The starting design was a 72-residue helical minibinder set against the cobalamin biosynthesis protein CbiG from Nostocales. All structures and effects described here came from a structure prediction model, and real binding may differ.

Target sequence: MSQKKSEQQQSLQRLWVGIGCQSGITYQLVDVAIQCVFRENGLDESAIAGIATLDTKAAEPGIVEFCSRSQLPLKTFPAEILSTVAVPNPNEAIAQKVRTPSVAEAAAILAASHLNLAVKLLVPKQIFRLPGQIKAVTVAVAQ

Starting binder sequence: SLFFSLFEFLVLFFFNFPDAAKDNKLSANDKAYLMKRYGVTEEELDAKVAEYFANPEEQERKEEELMERLRQ

Predicted structure:
């Protein structure tokens, strides 16, 4: 049992990665999407505490495989619960101070909130797609 | 295991984050990560980035190859 790995991961694992997707995404797309989003935002994948998504994606093979290979927990939430989450609207409309989050954003926020009352949406949704394809993965990060 | 080659990763990265490509450069953190992950020197990585930006037809061809590979 590696004591050094466990200590480092515990001290750094604060990030919840929220995933939104259509059915049929692959492990490779999930993995590269997380890698690219983390690189663009200067984040360290070793700080990931877990993956969060919509409850109907609990058996999505690409997500399940990513969590299994990365040894990360998967948290899921029903749509009714996700719909209760609000994020500040950076381009504020007169009538709205907050906006409806994507599944990825809401799931990341809810997963992070069990440990922290002052949850921050560190990375708002990033849509990651392959060139010339409709299917995309949405990634968000909260802590 | 690395499913994507370094060049394929750069294709996907710059396709999804075009603002990162404005100066035809990676940030220092991105370089350090990719050097470690792909086992390349900074000089090798800089050459690959330069190759990516110098050859738009190869970019497009690699995008198409990657799409076909991921349909499986």
């Amino acid at each position: 049992m590696s004591q050094k790995k466990s200590e480092q991961q515990q001290s750094l694992q604060r990030l919840w990665v929220g995933i939104g997707c259509q059915s049929g995404i692959t492990y490779q797309l999930v993995d590269v999407a997380i890698q690219c989003v983390f690189r663009e935002n200067g984040l360290d994948e070793s700080a990931i505490a877990g993956i969060a998504t919509l409850d109907t994606k609990a058996a999505e093979p690409g997500i399940v495989e990513f969590c299994s290979r990365s040894q990360l927990p998967l948290k899921t939430f029903p749509a009714e619960i996700l719909s209760t989450v609000a994020v500040p609207n950076p381009n504020e409309a007169i009538a709205q101070k907050v906006r409806t989050p994507s599944v990825a954003e809401a799931a990341a926020i809810l997963a992070a909130s069990h440990l922290n009352l002052a949850v921050k949406l560190l990375v708002p949704k990033q849509i990651f797609r392959l060139p010339g394809q409709i299917k995309a993965v949405t990634v968000a990060v909260a802590q | 295991s690395l499913f994507f080659s370094l060049f394929e990763f750069l294709v996907l990265f710059f396709f999804n984050f075009p603002d990162a490509a404005k100066d035809n450069k990676l940030s220092a953190n991105d370089k350090a990560y990719l050097m470690k992950r792909y086992g390349v020197t900074e000089e090798e990585l800089d050459a690959k980035v330069a190759e990516y930006f110098a050859n738009p037809e190869e970019q497009e061809r690699k995008e198409e190859e990657l799409m076909e590979r991921l349909r499986q």

The binder covered a target helix running from Y27 to N41 and a neighbouring strand and loop from Q126 to Q133. Binder F3 and F4 lay against target Q28, while F9, L12, F13, F15 and F17, in or just after helix 1, spread over a patch including target V32, C36, F128, L130 and P131. Binder N16 hydrogen-bonded to the backbone of target R129. Helix 2 met target Q35 and R39, and helix 4 rested on the loop around target P131.

Each step mutated the parent, meaning the best binder so far.

## Step 1: positions 2 and 70

L to F at position 2, together with L to Q at position 70, was predicted to diminish binding. Binder L2 had no stable contact, whereas L70 in helix 4 lay against target L130. The variant could not be placed reliably. A polar glutamine may suit L130 poorly, but neither mutation was tested alone.

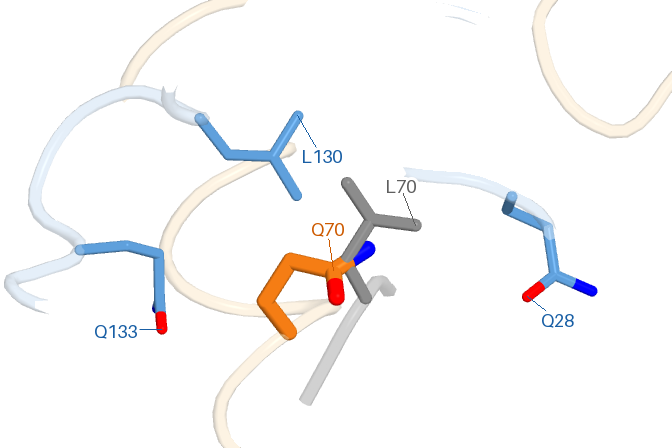
L to Q at position 70, with the old side chain in gray, the new one in orange and target Q28, L130 and Q133 in blue. These views use one predicted model apiece and draw its polar contacts as dashes; the text counts only contacts that most of the models share.

## Step 2: positions 16 and 70

The calculation disfavored N to W at position 16 combined with L to Y at position 70. Binder N16 had touched target F128 and bonded to the R129 backbone, and binder L70 had touched target L130. No dependable pose emerged, perhaps because one or both aromatic rings were too bulky.

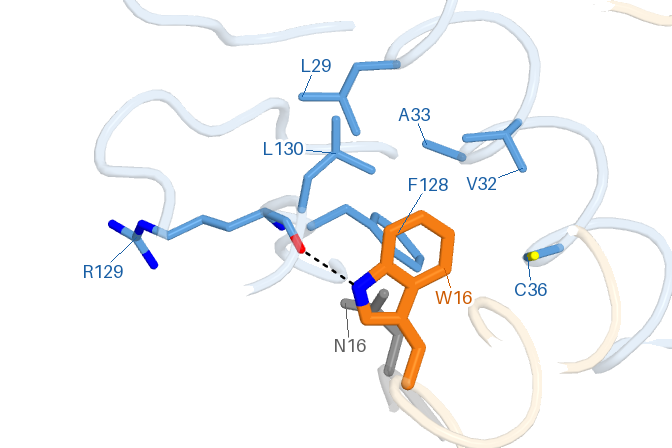
N to W at position 16, with target residues including V32, C36, F128 and R129.

## Step 3: position 16

N to Q at position 16 was predicted to diminish binding sharply. Glutamine keeps the amide but adds a methylene group, and the binder's placement became uncertain. The hydrogen bond to the backbone of target R129 probably depended on the shorter reach of asparagine.

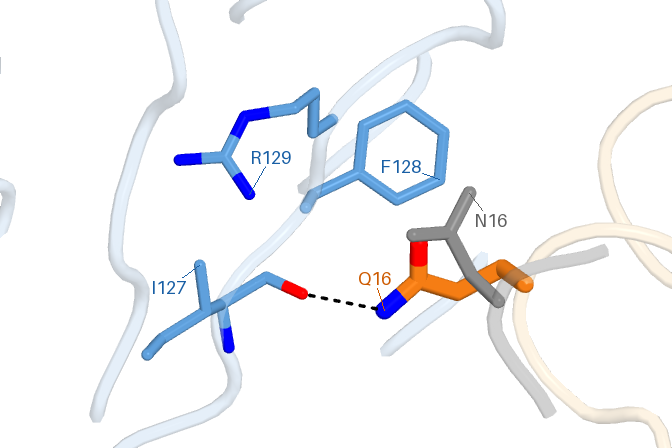
N to Q at position 16, beside target I127, F128 and R129.

## Step 4: positions 16 and 20

Pairing N to Q at position 16 with A to G at position 20 was strongly disfavored by the calculation. Binder A20, in a loop, had only grazed target E40. The pose was again unresolved, so any flexibility added by glycine did not compensate for the glutamine.

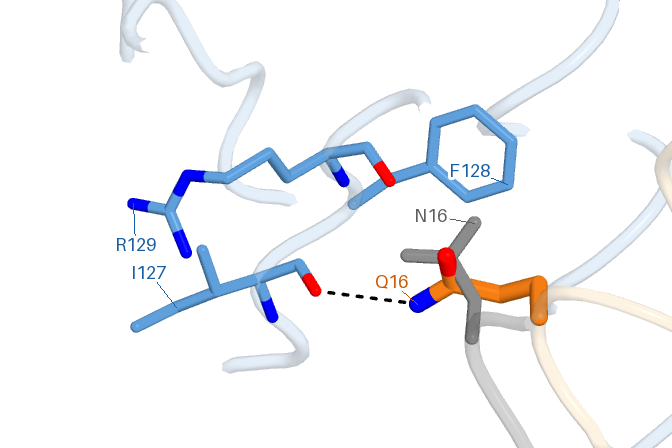
N to Q at position 16, with target I127, F128 and R129.

## Step 5: positions 6 and 63

L to F at position 6 with E to F at position 63 was predicted to boost binding, and this variant became the parent. Position 6 had no stable contact before or after. Binder F63 lay against target P131, as E63 had, and the backbone of binder L70 gained a hydrogen bond to target Q133. A nonpolar side chain plausibly suits the proline ring better than a carboxylate, although the credit could not be divided between the mutations.

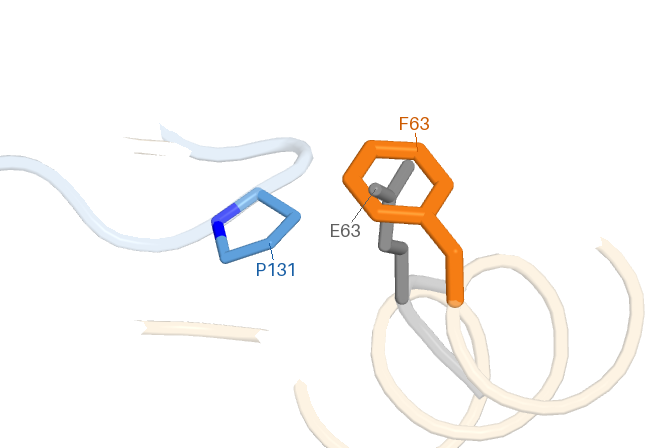
E to F at position 63, beside target P131.

## Step 6: positions 33 and 38

The calculation strongly disfavored Y to N at both positions 33 and 38. In helix 2 of the parent, Y33 lay against target R39 and E45, and Y38 hydrogen-bonded to target Q35. The variant had no reliable pose. Asparagine may be too short to replace either or both tyrosines.

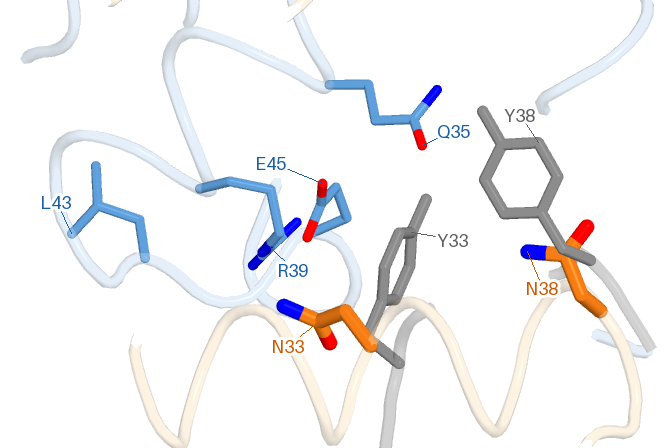
Y to N at positions 33 and 38, overlaid on the parent's pose with target Q35, R39, L43 and E45.

## Step 7: position 63

F to V at position 63 was favored by the calculation and carried forward. Valine kept the contact with target P131. Binder F9 gained contact with target V32, while binder L70 lost its bond to target Q133. A small nonpolar group apparently sufficed beside the proline.

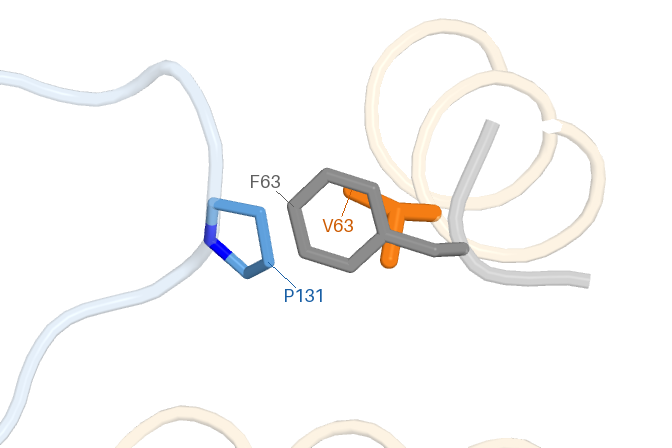
F to V at position 63, beside target P131.

## Step 8: position 9

F to Q at position 9 was predicted to diminish binding greatly. The ring had covered V32, Q35 and C36 on the target helix, and without it the binder could not be positioned with confidence. This largely nonpolar patch was probably a poor match for an amide.

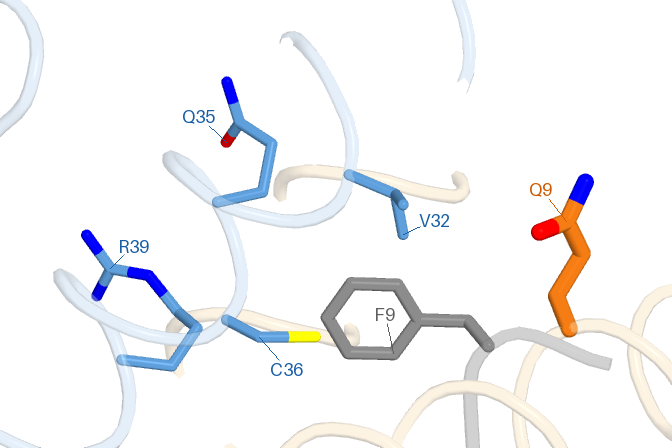
F to Q at position 9, overlaid on the parent's pose with target V32, Q35, C36 and R39.

## Step 9: position 12

The calculation disfavored L to V at position 12. Leucine had bridged target V32, L130 and P131; valine kept the first two and exchanged P131 for F128. Binder F4, F9 and F13 each lost a contact with the target helix, and binder D30 approached the like-charged target E40. The shorter side chain may have seated helix 1 less well.

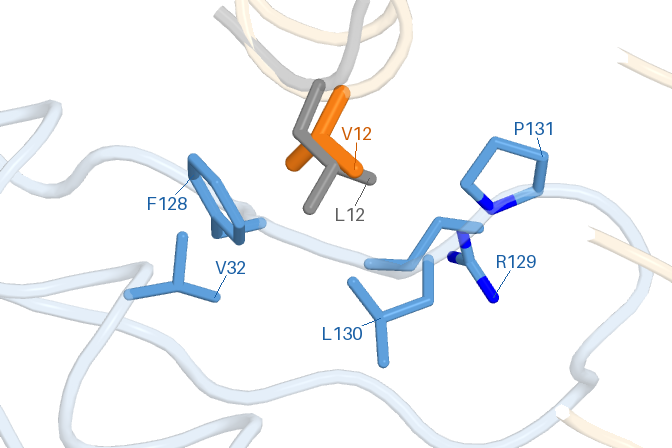
L to V at position 12, with target V32, F128, R129, L130 and P131.

## Step 10: position 70

L to R at position 70 was predicted to diminish binding markedly. Leucine had rested on target L130, whereas arginine found no lasting partner. Binder M67 picked up the L130 contact, but binder L66 left target P131. The result suggested a preference for a nonpolar residue here.

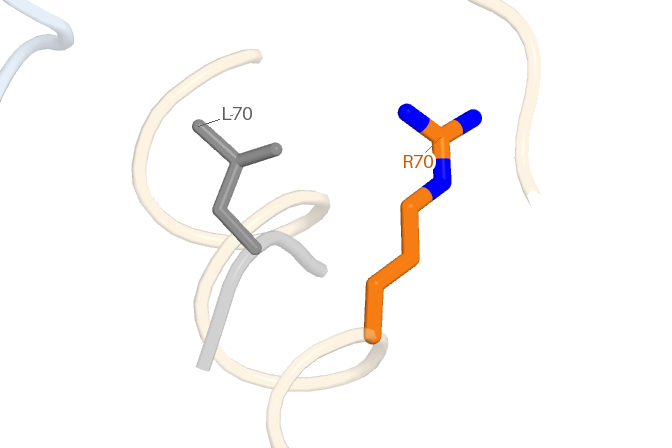
L to R at position 70, with the parent overlaid on the new pose and no target residue near enough to draw.

## Step 11: position 13

F to E at position 13 was heavily disfavored by the calculation. Phenylalanine had lain across target C36, R39 and E40. Glutamate lost that packing and put a negative charge near E40, a likely source of repulsion. The binder shifted, taking its F3 and F4 away from target Q28.

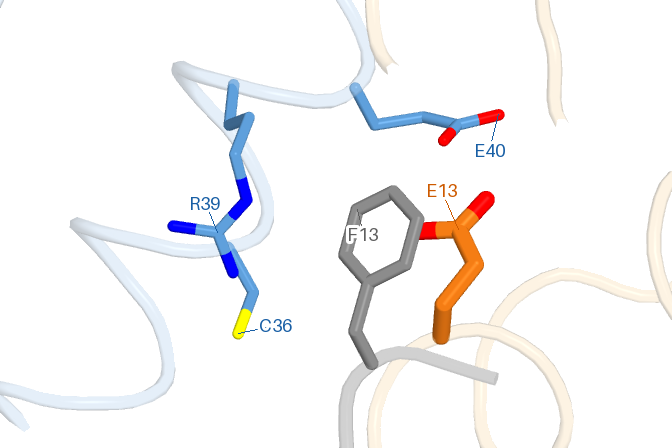
F to E at position 13, with target C36, R39 and E40.

## Step 12: position 30

D to W at position 30 was predicted to boost binding, giving a new parent. Aspartate had formed a salt bridge with target R39. Tryptophan instead spread over target C36, R39 and E40 and hydrogen-bonded to E40, so its broad ring and donor NH probably outweighed the lost charge pair. The pose also moved. Binder L2 now met target Q28 and D31, bonding to D31 through its backbone, while binder F3 and F4 left target Q28 and binder F9 left target V32.

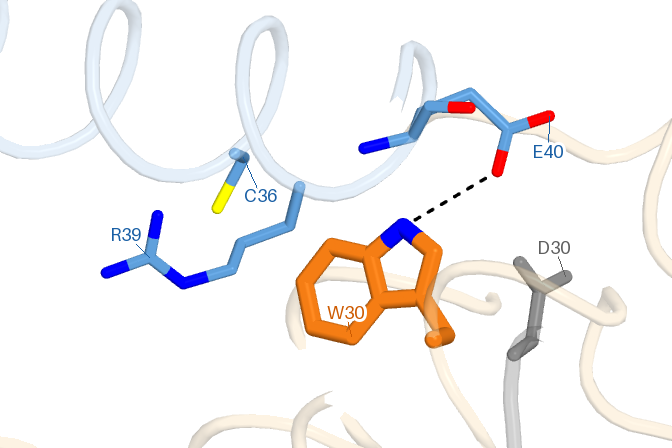
D to W at position 30, with target C36, R39 and E40 and the parent overlaid on the new pose.

## Step 13: positions 6 and 29

The calculation strongly disfavored F to L at position 6 together with N to H at position 29. Position 6 still had no stable contact. Binder N29 had touched target E40 and G42 and bonded to the E40 backbone; histidine bonded to the target R39 backbone instead. Binder L2 lost its hold on target Q28 and D31. This step alone could not separate the mutations.

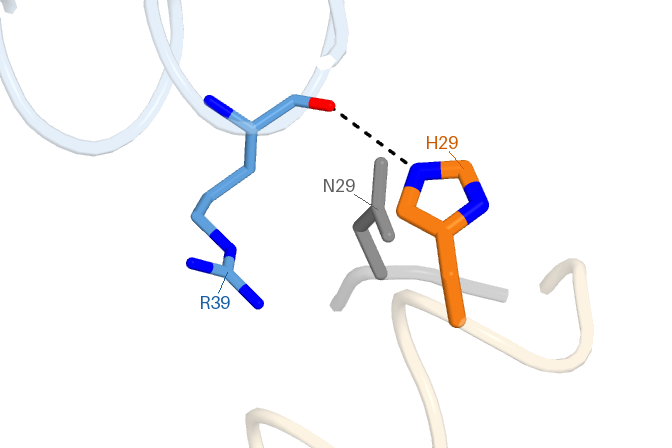
N to H at position 29, with target R39 and the parent overlaid on the new pose.

## Step 14: position 33

Y to Q at position 33 was predicted to diminish binding. Glutamine preserved the packing and hydrogen bond with target R39, and also reached target D44 and the L43 backbone. However, the binder moved and its L2 left target Q28 and D31, which may have cost more than the local gains were worth.

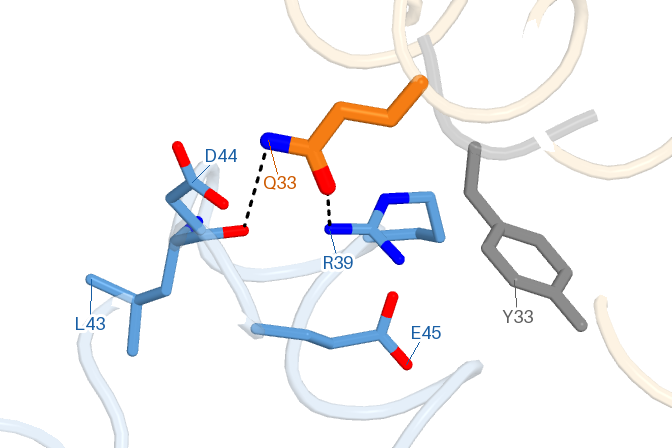
Y to Q at position 33, with target R39, L43, D44 and E45 and the parent overlaid on the new pose.

## Step 15: position 11

V to A at position 11 was strongly disfavored by the calculation. Valine had only brushed target P131, and losing that contact hardly explained so large an effect. It may have supported the interface indirectly, since binder F15 lost target L130 and binder L2 lost some contacts with target D31 and Q35.

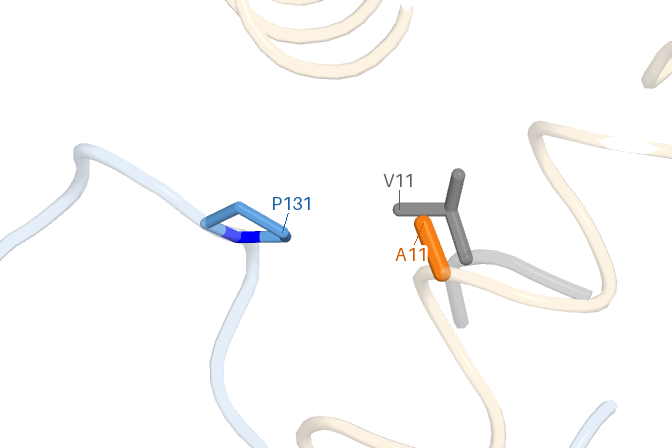
V to A at position 11, near target P131.

## Step 16: positions 2 and 30

Together, L to F at position 2 and W to E at position 30 were predicted to diminish binding greatly. Binder F2 kept none of the leucine's contacts with target Y27, Q28, D31 and Q35. Binder E30 lost the tryptophan's contacts with target C36 and R39 and sat against the like-charged E40. Either change could have been costly.

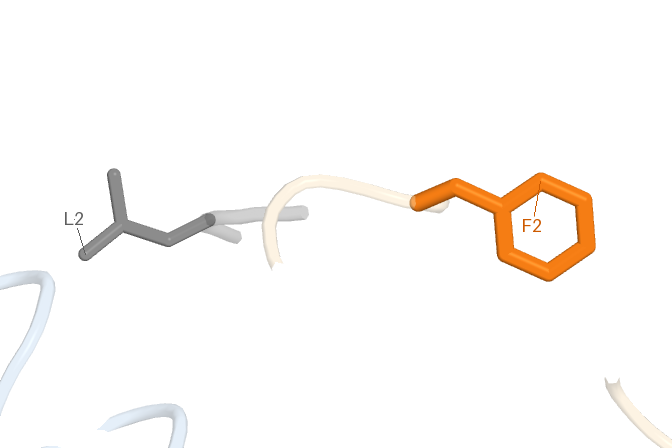
L to F at position 2, with the parent overlaid on the new pose and no target residue within drawing range.

## Step 17: position 71

The calculation heavily disfavored R to Q at position 71. Arginine had made only marginal contact with target Q133, and glutamine made no stable one. Binder L2 again left target Q28 and D31, but the local contacts did not explain why.

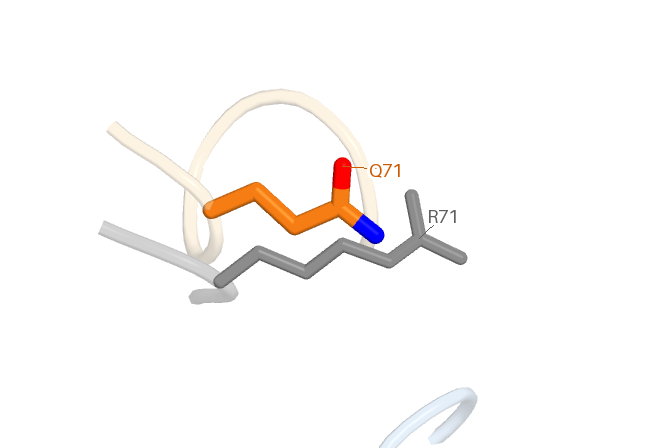
R to Q at position 71, with the parent overlaid on the new pose and no target residue close enough to show.

## Step 18: positions 1 and 27

S to H at both positions 1 and 27 was predicted to diminish binding. Binder S1 had scarcely met the target, whereas H1 hydrogen-bonded to target Y27, D31 and E45. Binder H27 kept the serine's bond to target E40. Meanwhile, binder L12 and F17 both lost target C36, suggesting that the pair traded central packing for less useful polar contacts.

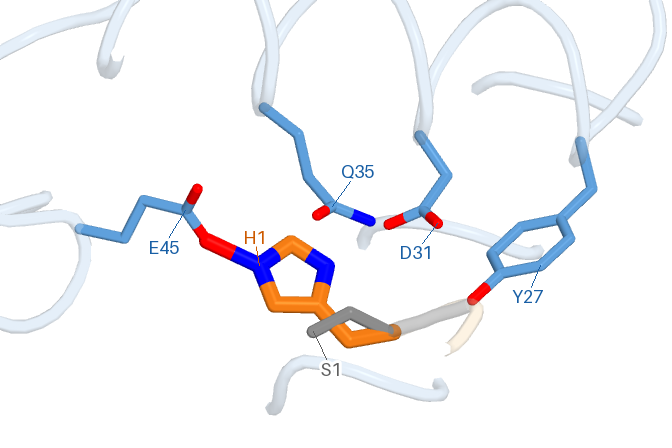
S to H at position 1, with target Y27, D31, Q35 and E45.

## Step 19: position 29

N to H at position 29, on its own, was strongly disfavored by the calculation. As in step 13, the hydrogen bond moved from the backbone of target E40 to that of R39, and binder L2 left target Q28 and D31. Histidine was therefore sufficient for a large penalty, perhaps because its ring could not reproduce the bonding geometry of asparagine.

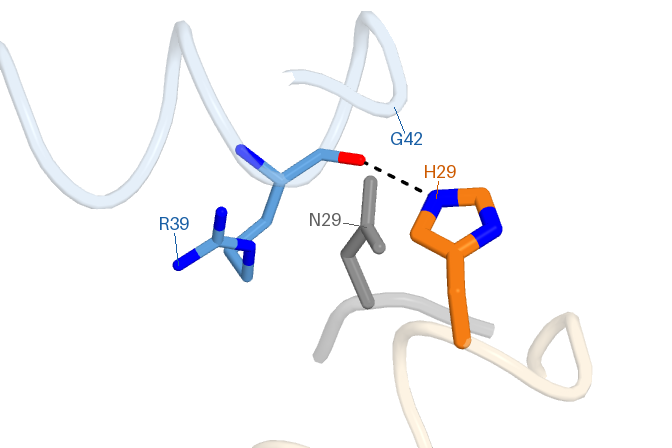
N to H at position 29, with target R39 and G42 and the parent overlaid on the new pose.

## The resulting design

The best design came from step 12. It had a confidently modelled interface and was strongly favored over the start, from which it differed by L to F at position 6, D to W at position 30 and E to V at position 63.

Final binder sequence: SLFFSFFEFLVLFFFNFPDAAKDNKLSANWKAYLMKRYGVTEEELDAKVAEYFANPEEQERKVEELMERLRQ

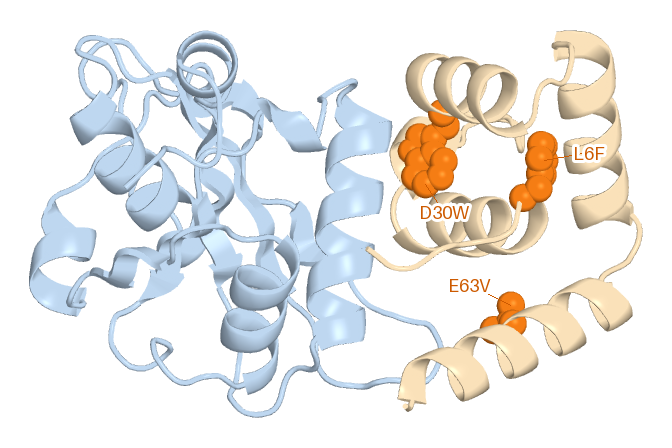
The final complex, with the target in pale blue, the binder in pale orange and side chains that differ from the start as orange spheres.

The predictions favored nonpolar coverage of target V32, C36, L130 and P131, supplied by binder F4, L12, F15 and F17 and by V63, M67 and L70 in helix 4. They favored asparagine at binder positions 16 and 29 for bonding to the target backbone, and aromatic W30 and Y33 against target R39, with W30 also bonding to E40. Binder L2 held the target helix near Q28 and D31, and several disfavored variants lost that hold.

The calculations argued against acidic side chains near target E40, larger replacements for either asparagine, smaller residues at binder positions 11 and 12, and arginine at position 70. Binder F9 and F13 did not tolerate the polar replacements tried in the earlier pose, though neither was a stable contact in the final one, and R71 mattered for unclear reasons. Extra hydrogen bonds at the rim were not favored when established contacts were lost elsewhere.